Binder design against Trimeric LpxA-like

The target is Trimeric LpxA-like.

Target sequence: MTCEEYLSNMKPGYIVDGGSEEHLVMHELSQRALKITMELNNKYHTKEEIIQLMSELTGQKIDESFGMFPPFYTDCGRNIHIGKNVFINAGCKFQDQGGIYIEDGVLIGHNAVLATINHMEDPEKRAGMIFQPIHIEKKCGLEQM

Starting minibinder sequence: GIKREFVIMNAELKGSTELKARQIAIDVDDDGDATFYNADDEEIELSDASREQAKAIARQYLQ

Backbone model:
């Protein structure tokens, strides 16, 4: 399974069973993301450098209006979708495998955790994961912790 | 003092079947007991499953 095939399968309620091929892709993507976020978090970066690193991390062309204060952490990176005029404050952690969609003008405060994976409640499927997207609208008010 | 940690996660309120993204502030007291609040700082009750997920997320991602 390729990373693009994996990402194309991410729909609300998508289920990944334990020991599946998806787990291998998830690990590969997490290692890729770690390499990028270690660079992002390692030293001071200009706004333009932050935008370049976030564009690489997400695979999206991040708008020039984007702002962020590192550190930033993600489990995947490739399923983060960022609108215009978005700001993400320091210490945020995105578990984005199920999709995180940040609309235009959203401001995210310090230390926000966004989690798109729910674990299966059924004991017979304990190793399974359910992916559900998170959509953040300007009216949601993620101002600060 | 209040020690609140917050997450955005898909959760159900107790007595509801609506699973949707919610901003949940998590207050863990000195005994390790968790209390949950919505974005308006009002105490909420999560379904049993959502409560356990929120606690697990807090242990994994919050300090």
């Amino acid at each position: 399974m390729t990373c693009e095939e994996y990402l194309s399968n991410m729909k609300p309620g998508y289920i990944v069973d334990g020991g599946s091929e998806e787990h291998l892709v998830m690990h590969e993507l997490s290692q890729r993301a770690l390499k990028i976020t270690m660079e992002l978090n390692n030293k001071y970066h200009t706004k333009e450098e932050i935008i370049q690193l976030m564009s690489e991390l997400t695979g999206q062309k991040i708008d020039e209006s984007f702002g962020m204060f590192p550190p930033f952490y993600t489990d995947c990176g490739r399923n983060i979708h960022i609108g215009k005029n978005v700001f993400i404050n320091a210490g945020c952690k995105f578990q984005d495998q199920g999709g995180i969609y940040i609309e235009d003008g959203v401001l995210i405060g310090h230390n926000a955790v966004l989690a798109t994976i729910n674990h299966m409640e059924d004991p017979e499927k304990r190793a399974g994961m359910i992916f559900q997207p998170i959509h953040i609208e300007k009216k949601c008010g993620l101002e600060q912790m | 003092g209040i020690k609140r940690e917050f997450v955005i996660m898909n959760a159900e309120l107790k007595g509801s079947t609506e699973l949707k993204a919610r901003q949940i502030a998590i207050d863990v007291d000195d005994d390790g007991d968790a209390t949950f609040y919505n974005a308006d700082d009002e105490e909420i009750e999560l379904s049993d499953a959502s409560r356990e997920q929120a606690k697990a997320i807090a242990r994994q991602y919050l300090q």

All structures and binding effects here are predicted by computation, not measured.

The first round makes the replacement N10K in the starting design, our initial baseline. Asn10, in the binder's first strand, hydrogen-bonds to the backbone of target Gln132 and, through its own backbone, to target Asn118. Owing to N10K, the modelled complex weakens greatly. The variant has no reliable placement, so losing the Gln132 bond is only a possible cause.

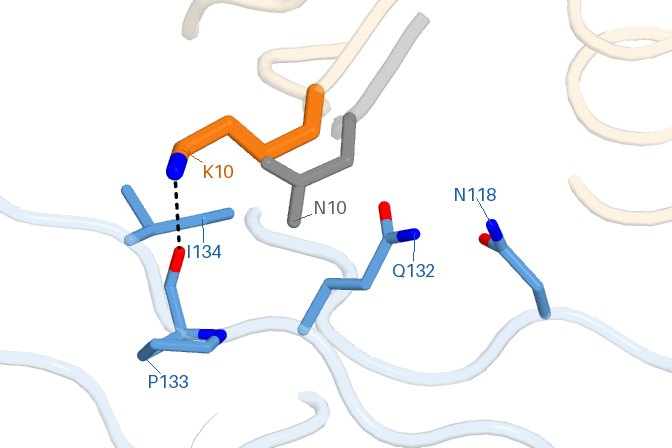
N10K beside target Asn118 and Gln132, with the old side chain gray, the new one orange and target residues blue. Throughout, dashed lines are the polar contacts of just the one model drawn; a bond that most other predictions lack is treated as absent in the text.

Next is L19Y+A21L. Binder Leu19, in a loop, grazes target Asn118 and Gln132, while Ala21, in the second strand, grazes target Ile134. If we introduce L19Y+A21L, the prediction is much looser binding. No dependable complex emerges, perhaps because the larger side chains lack room.

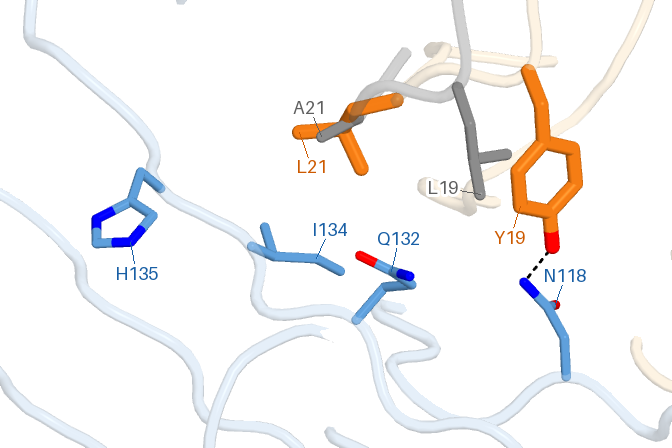
L19Y+A21L near target Asn118, Gln132 and Ile134.

Q23N+Y61D changes second-strand Gln23, which rests on target Leu142, and Tyr61 in the binder's helix, which hydrogen-bonds to target Asp75 and Gln95 and lies against Lys93 and Val113. With Q23N+Y61D, predicted affinity falls sharply. The binding mode is uncertain, and either shorter side chain could be responsible.

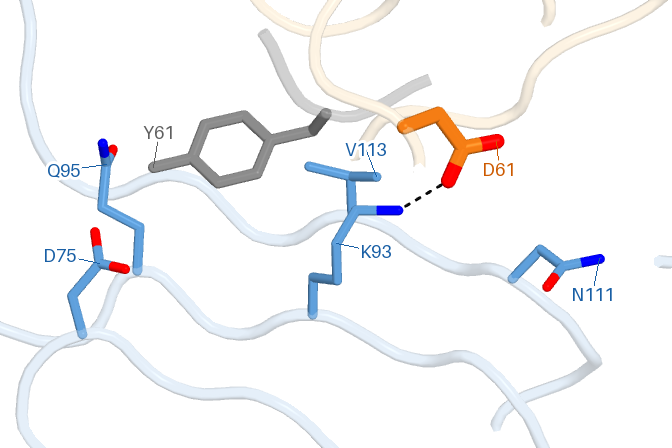
Y61D near target Asp75, Lys93, Gln95 and Val113.

I57F replaces the binder's helical Ile57, which sits against target Ala115. In silico, the variant's affinity declines steeply relative to the baseline. Its contacts cannot be trusted, but the ring may fit poorly in this version of the binder.

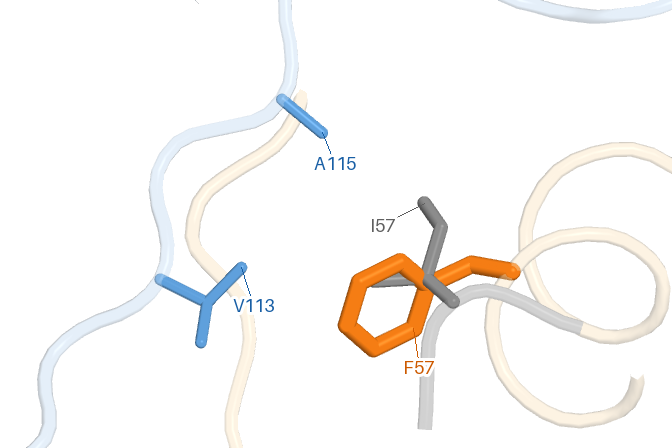
I57F beside target Val113 and Ala115.

A21L now comes alone, enlarging the binder alanine that skims target Ile134. Predicted affinity after A21L is reduced. Although the binder finds no convincing position, this suggests that leucine accounts for part of the loss with L19Y+A21L.

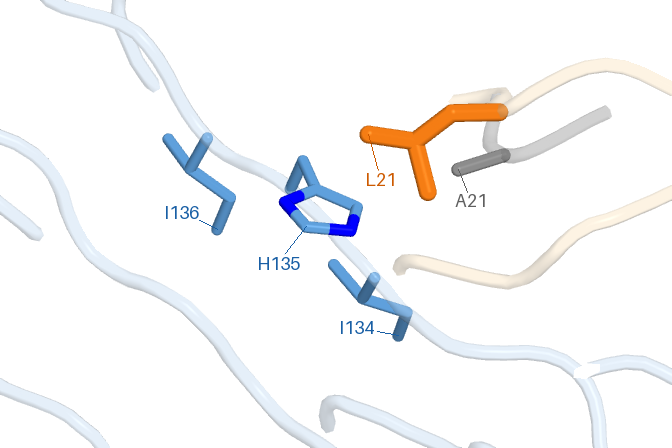
A21L near target Ile134, His135 and Ile136.

Q53R alters the binder's helical Gln53, which leans on target Asn118 and His119 and hydrogen-bonds to the His119 backbone. Incorporating Q53R is expected to reduce affinity. The arrangement is unresolved; arginine may be too long to preserve that bond.

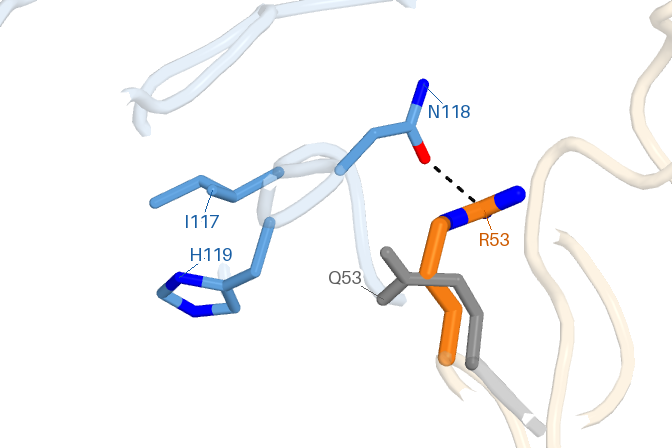
Q53R beside target Ile117, Asn118 and His119.

I57W puts tryptophan where binder Ile57 meets target Ala115. Owing to I57W, the predicted complex weakens. Bulk is a plausible cause, but there is no reliable geometry to check, and size alone cannot explain why phenylalanine fares worse.

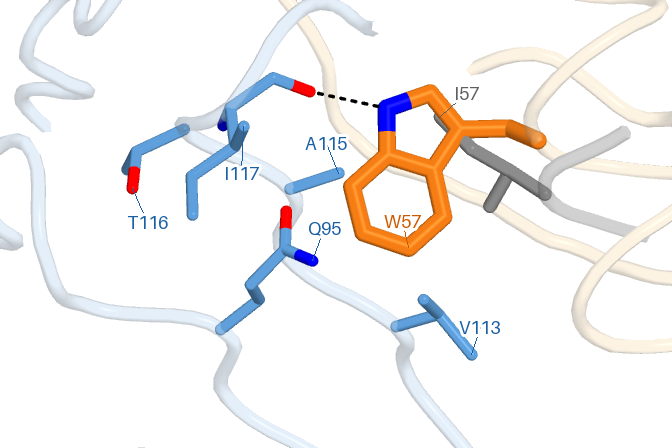
I57W near target Gln95, Val113 and Ala115.

F6K+I57M changes that same isoleucine along with first-strand Phe6, which covers target Ala112 and Met145. If we introduce F6K+I57M, we see looser predicted binding. Docking is again uncertain. A charge on a nonpolar patch is probably costly, though methionine's share is unknown. The starting design remains the baseline.

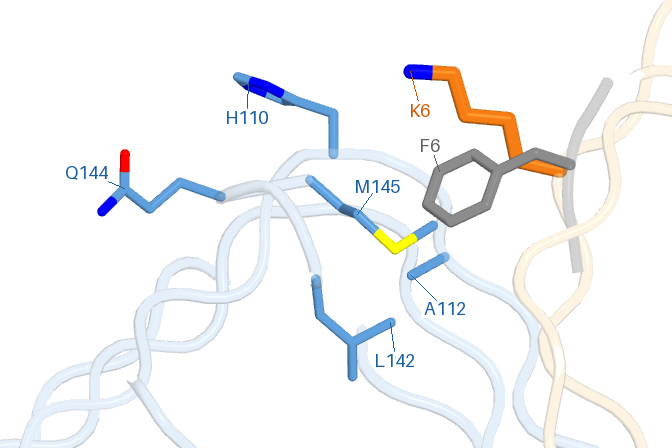
F6K near target Ala112, Leu142 and Met145.

I8V trims binder Ile8 in the first strand. Its backbone pairs with those of target Val113 and Ala115, and its side chain nestles among target Leu114, Ile134 and Leu142. With I8V, computed affinity rises, and this variant becomes the baseline. Val8 keeps the pairing and trades target Leu142 for Ile136. Binder Phe6 gains backbone pairing with target Val113, and binder Gln23 bonds to the backbone of target Cys140, although binder Tyr61 loses its hydrogen bonds. The smaller side chain may let the strands align more fully.

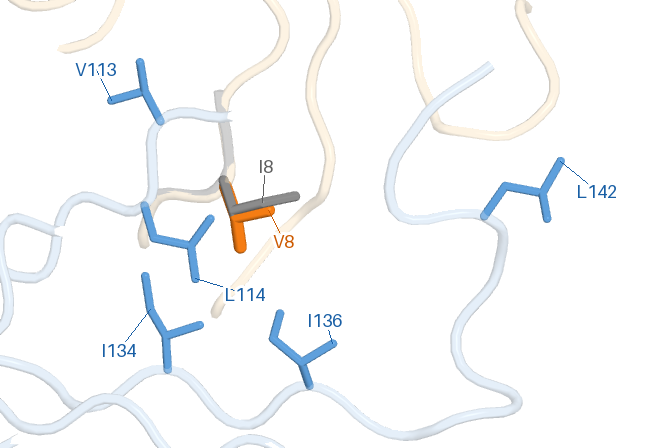
I8V among target Leu114, Ile134, Ile136 and Leu142.

M9F+N10H changes the next residues of that strand: Met9, which only brushes target Ala115 and Ile134, and Asn10, bonded to target Asn118 and Gln132. In silico, affinity improves over the baseline, and both replacements are carried forward. Phe9 remains peripheral. His10 keeps the Asn118 bond and still lies against Gln132, but now bonds to the backbone of target Pro133. Binder Tyr61 regains its bond to target Asp75, while binder Gln23 loses its bond to target Cys140. Histidine seems the likelier contributor, but neither replacement is tested alone.

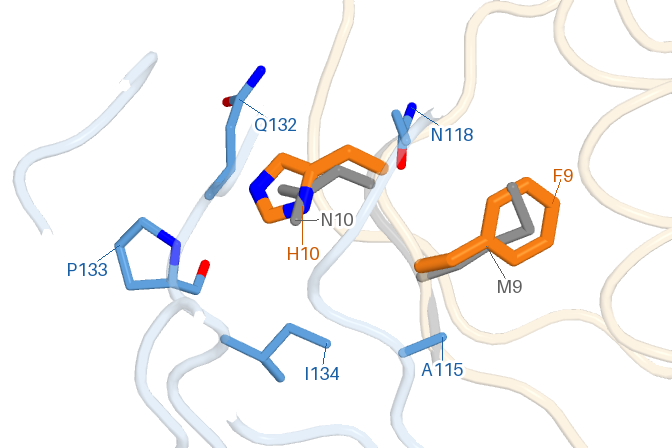
M9F+N10H near target Ala115, Asn118, Gln132 and Pro133.

E5L+I57F replaces the binder's first-strand Glu5, now touching target Val113, and helical Ile57, on target Ala115. Predicted affinity after E5L+I57F is improved, giving a new baseline. Both new side chains keep those partners. Binder Phe6 shifts from target Met145 to Gln144, binder Gln23 recovers its bond to target Cys140, and binder Val8 leaves target Ile136. Leucine plausibly suits the nonpolar valine better than glutamate does. Since I57F alone hurts the starting design, either the altered binder accommodates the ring or Leu5 outweighs its cost.

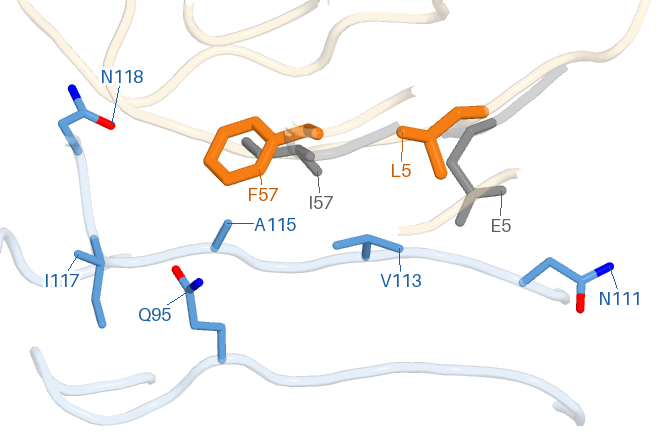
E5L+I57F near target Val113 and Ala115.

V8A shortens binder Val8, which now contacts target Leu114, Ile134 and Leu142. Incorporating V8A is predicted to reduce affinity, so valine stays. Alanine retains the backbone pairing but loses the side-chain contacts, suggesting that it is too small to fill this hydrophobic site.

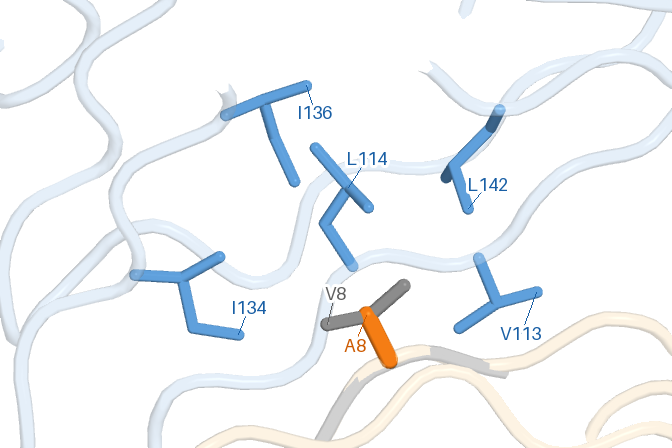
V8A among target Leu114, Ile134 and Leu142.

H10K+E52D changes binder His10, which engages target Asn118, Gln132 and Pro133, and helical Glu52, which scarcely reaches target Glu121. Owing to H10K+E52D, the modelled complex weakens, and the pair is dropped. Lys10 reproduces histidine's contacts, whereas Asp52 puts a negative charge close to Glu121. Repulsion is a reasonable explanation, though lysine, unfavorable in the first round, may contribute.

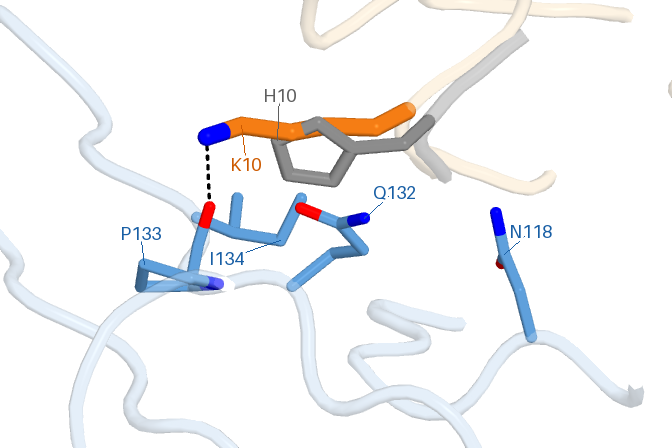
H10K beside target Asn118, Gln132 and Pro133.

H10V replaces the same binder histidine, with its bonds to target Asn118 and Pro133. If we introduce H10V, we see far looser computed binding. Val10 still touches target Gln132, but the hydrogen bonds vanish. Valine has no polar side-chain group, and its branching may also displace the backbone.

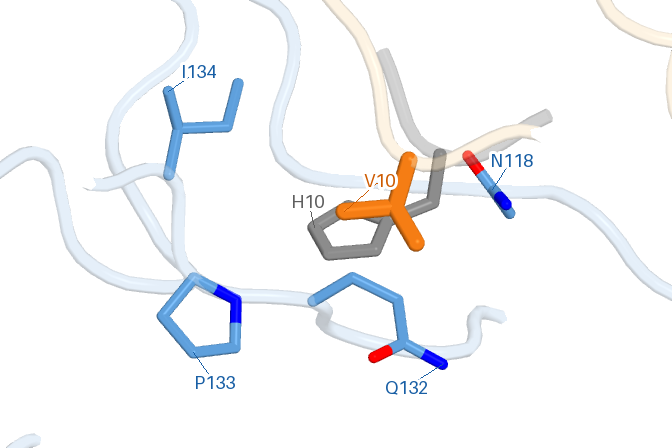
H10V beside target Asn118, Gln132 and Pro133.

L5Q exchanges binder Leu5, resting on target Val113, for glutamine. With L5Q, predicted affinity falls. Gln5 bonds to the backbone of target Asn111 but leaves Val113, apparently a poor trade. This supports a role for leucine in the gain from E5L+I57F.

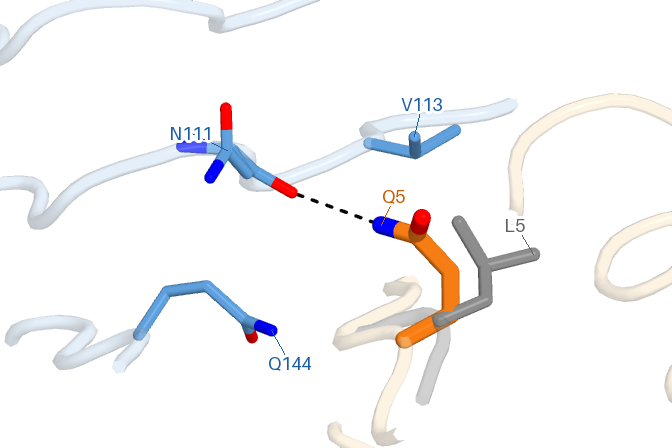
L5Q near target Asn111 and Val113.

F6I+Y61H alters binder Phe6, against target Ala112, Leu142 and Gln144, and binder Tyr61, against target Lys93 and Val113. In silico, affinity declines relative to the baseline. His61 keeps tyrosine's partners. Ile6 preserves the backbone pairing, but its side chain meets only target Met145, and binder Gln23 loses its bond to target Cys140. The contacts point toward position 6, without isolating it.

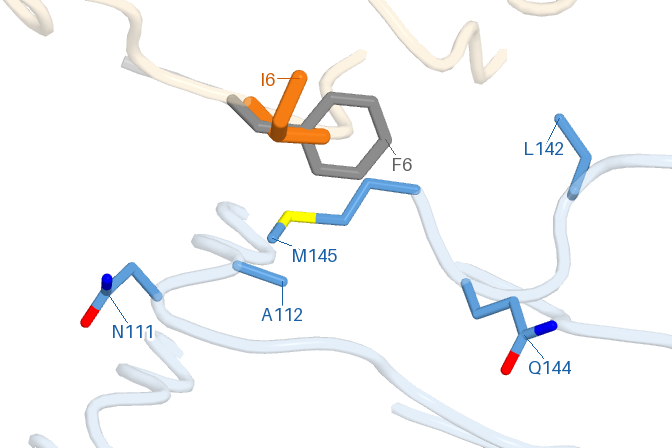
F6I near target Ala112, Leu142, Gln144 and Met145.

Q53F replaces binder Gln53, which touches target Asn118 and bonds to the backbone of target His119. Incorporating Q53F is expected to reduce affinity, and the baseline stands. The ring lies against both residues but cannot form that hydrogen bond, which probably matters more than added bulk.

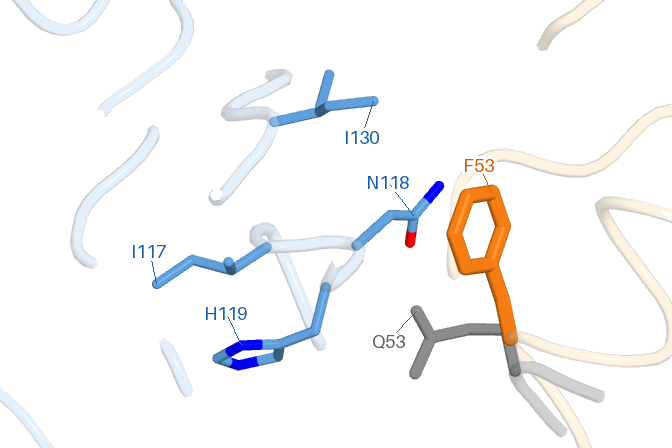
Q53F beside target Asn118 and His119.

The best design overall carries E5L+I8V+M9F+N10H+I57F. It has a confidently modelled interface and is predicted to bind far better than the start.

Final sequence: GIKRLFVVFHAELKGSTELKARQIAIDVDDDGDATFYNADDEEIELSDASREQAKAFARQYLQ

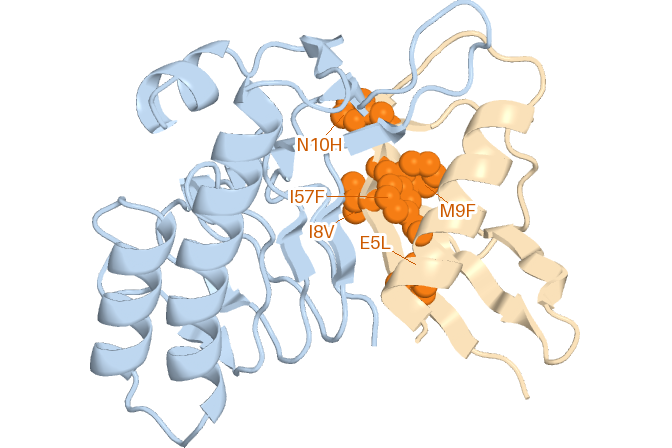
The final complex, with the target pale blue, the binder pale orange and side chains that differ from the start as orange spheres.

The predictions favor a binder whose first strand pairs, through the backbone at positions 6 and 8, with target Val113 and Ala115. Along that strand they prefer leucine at 5 against target Val113, probably an aromatic ring at 6, and valine at 8, where isoleucine and alanine both do worse. Position 10 appears to need hydrogen bonding, as histidine provides to target Pro133. In the binder's helix, they favor glutamine at 53 for the target His119 backbone, a hydrophobic residue at 57 whose best size may depend on context, and probably tyrosine at 61 against target Lys93 and Val113. They argue against leucine at 21 and glutamine at 5 and, less certainly, against charges at 6 or 61 and an acidic side chain close to target Glu121.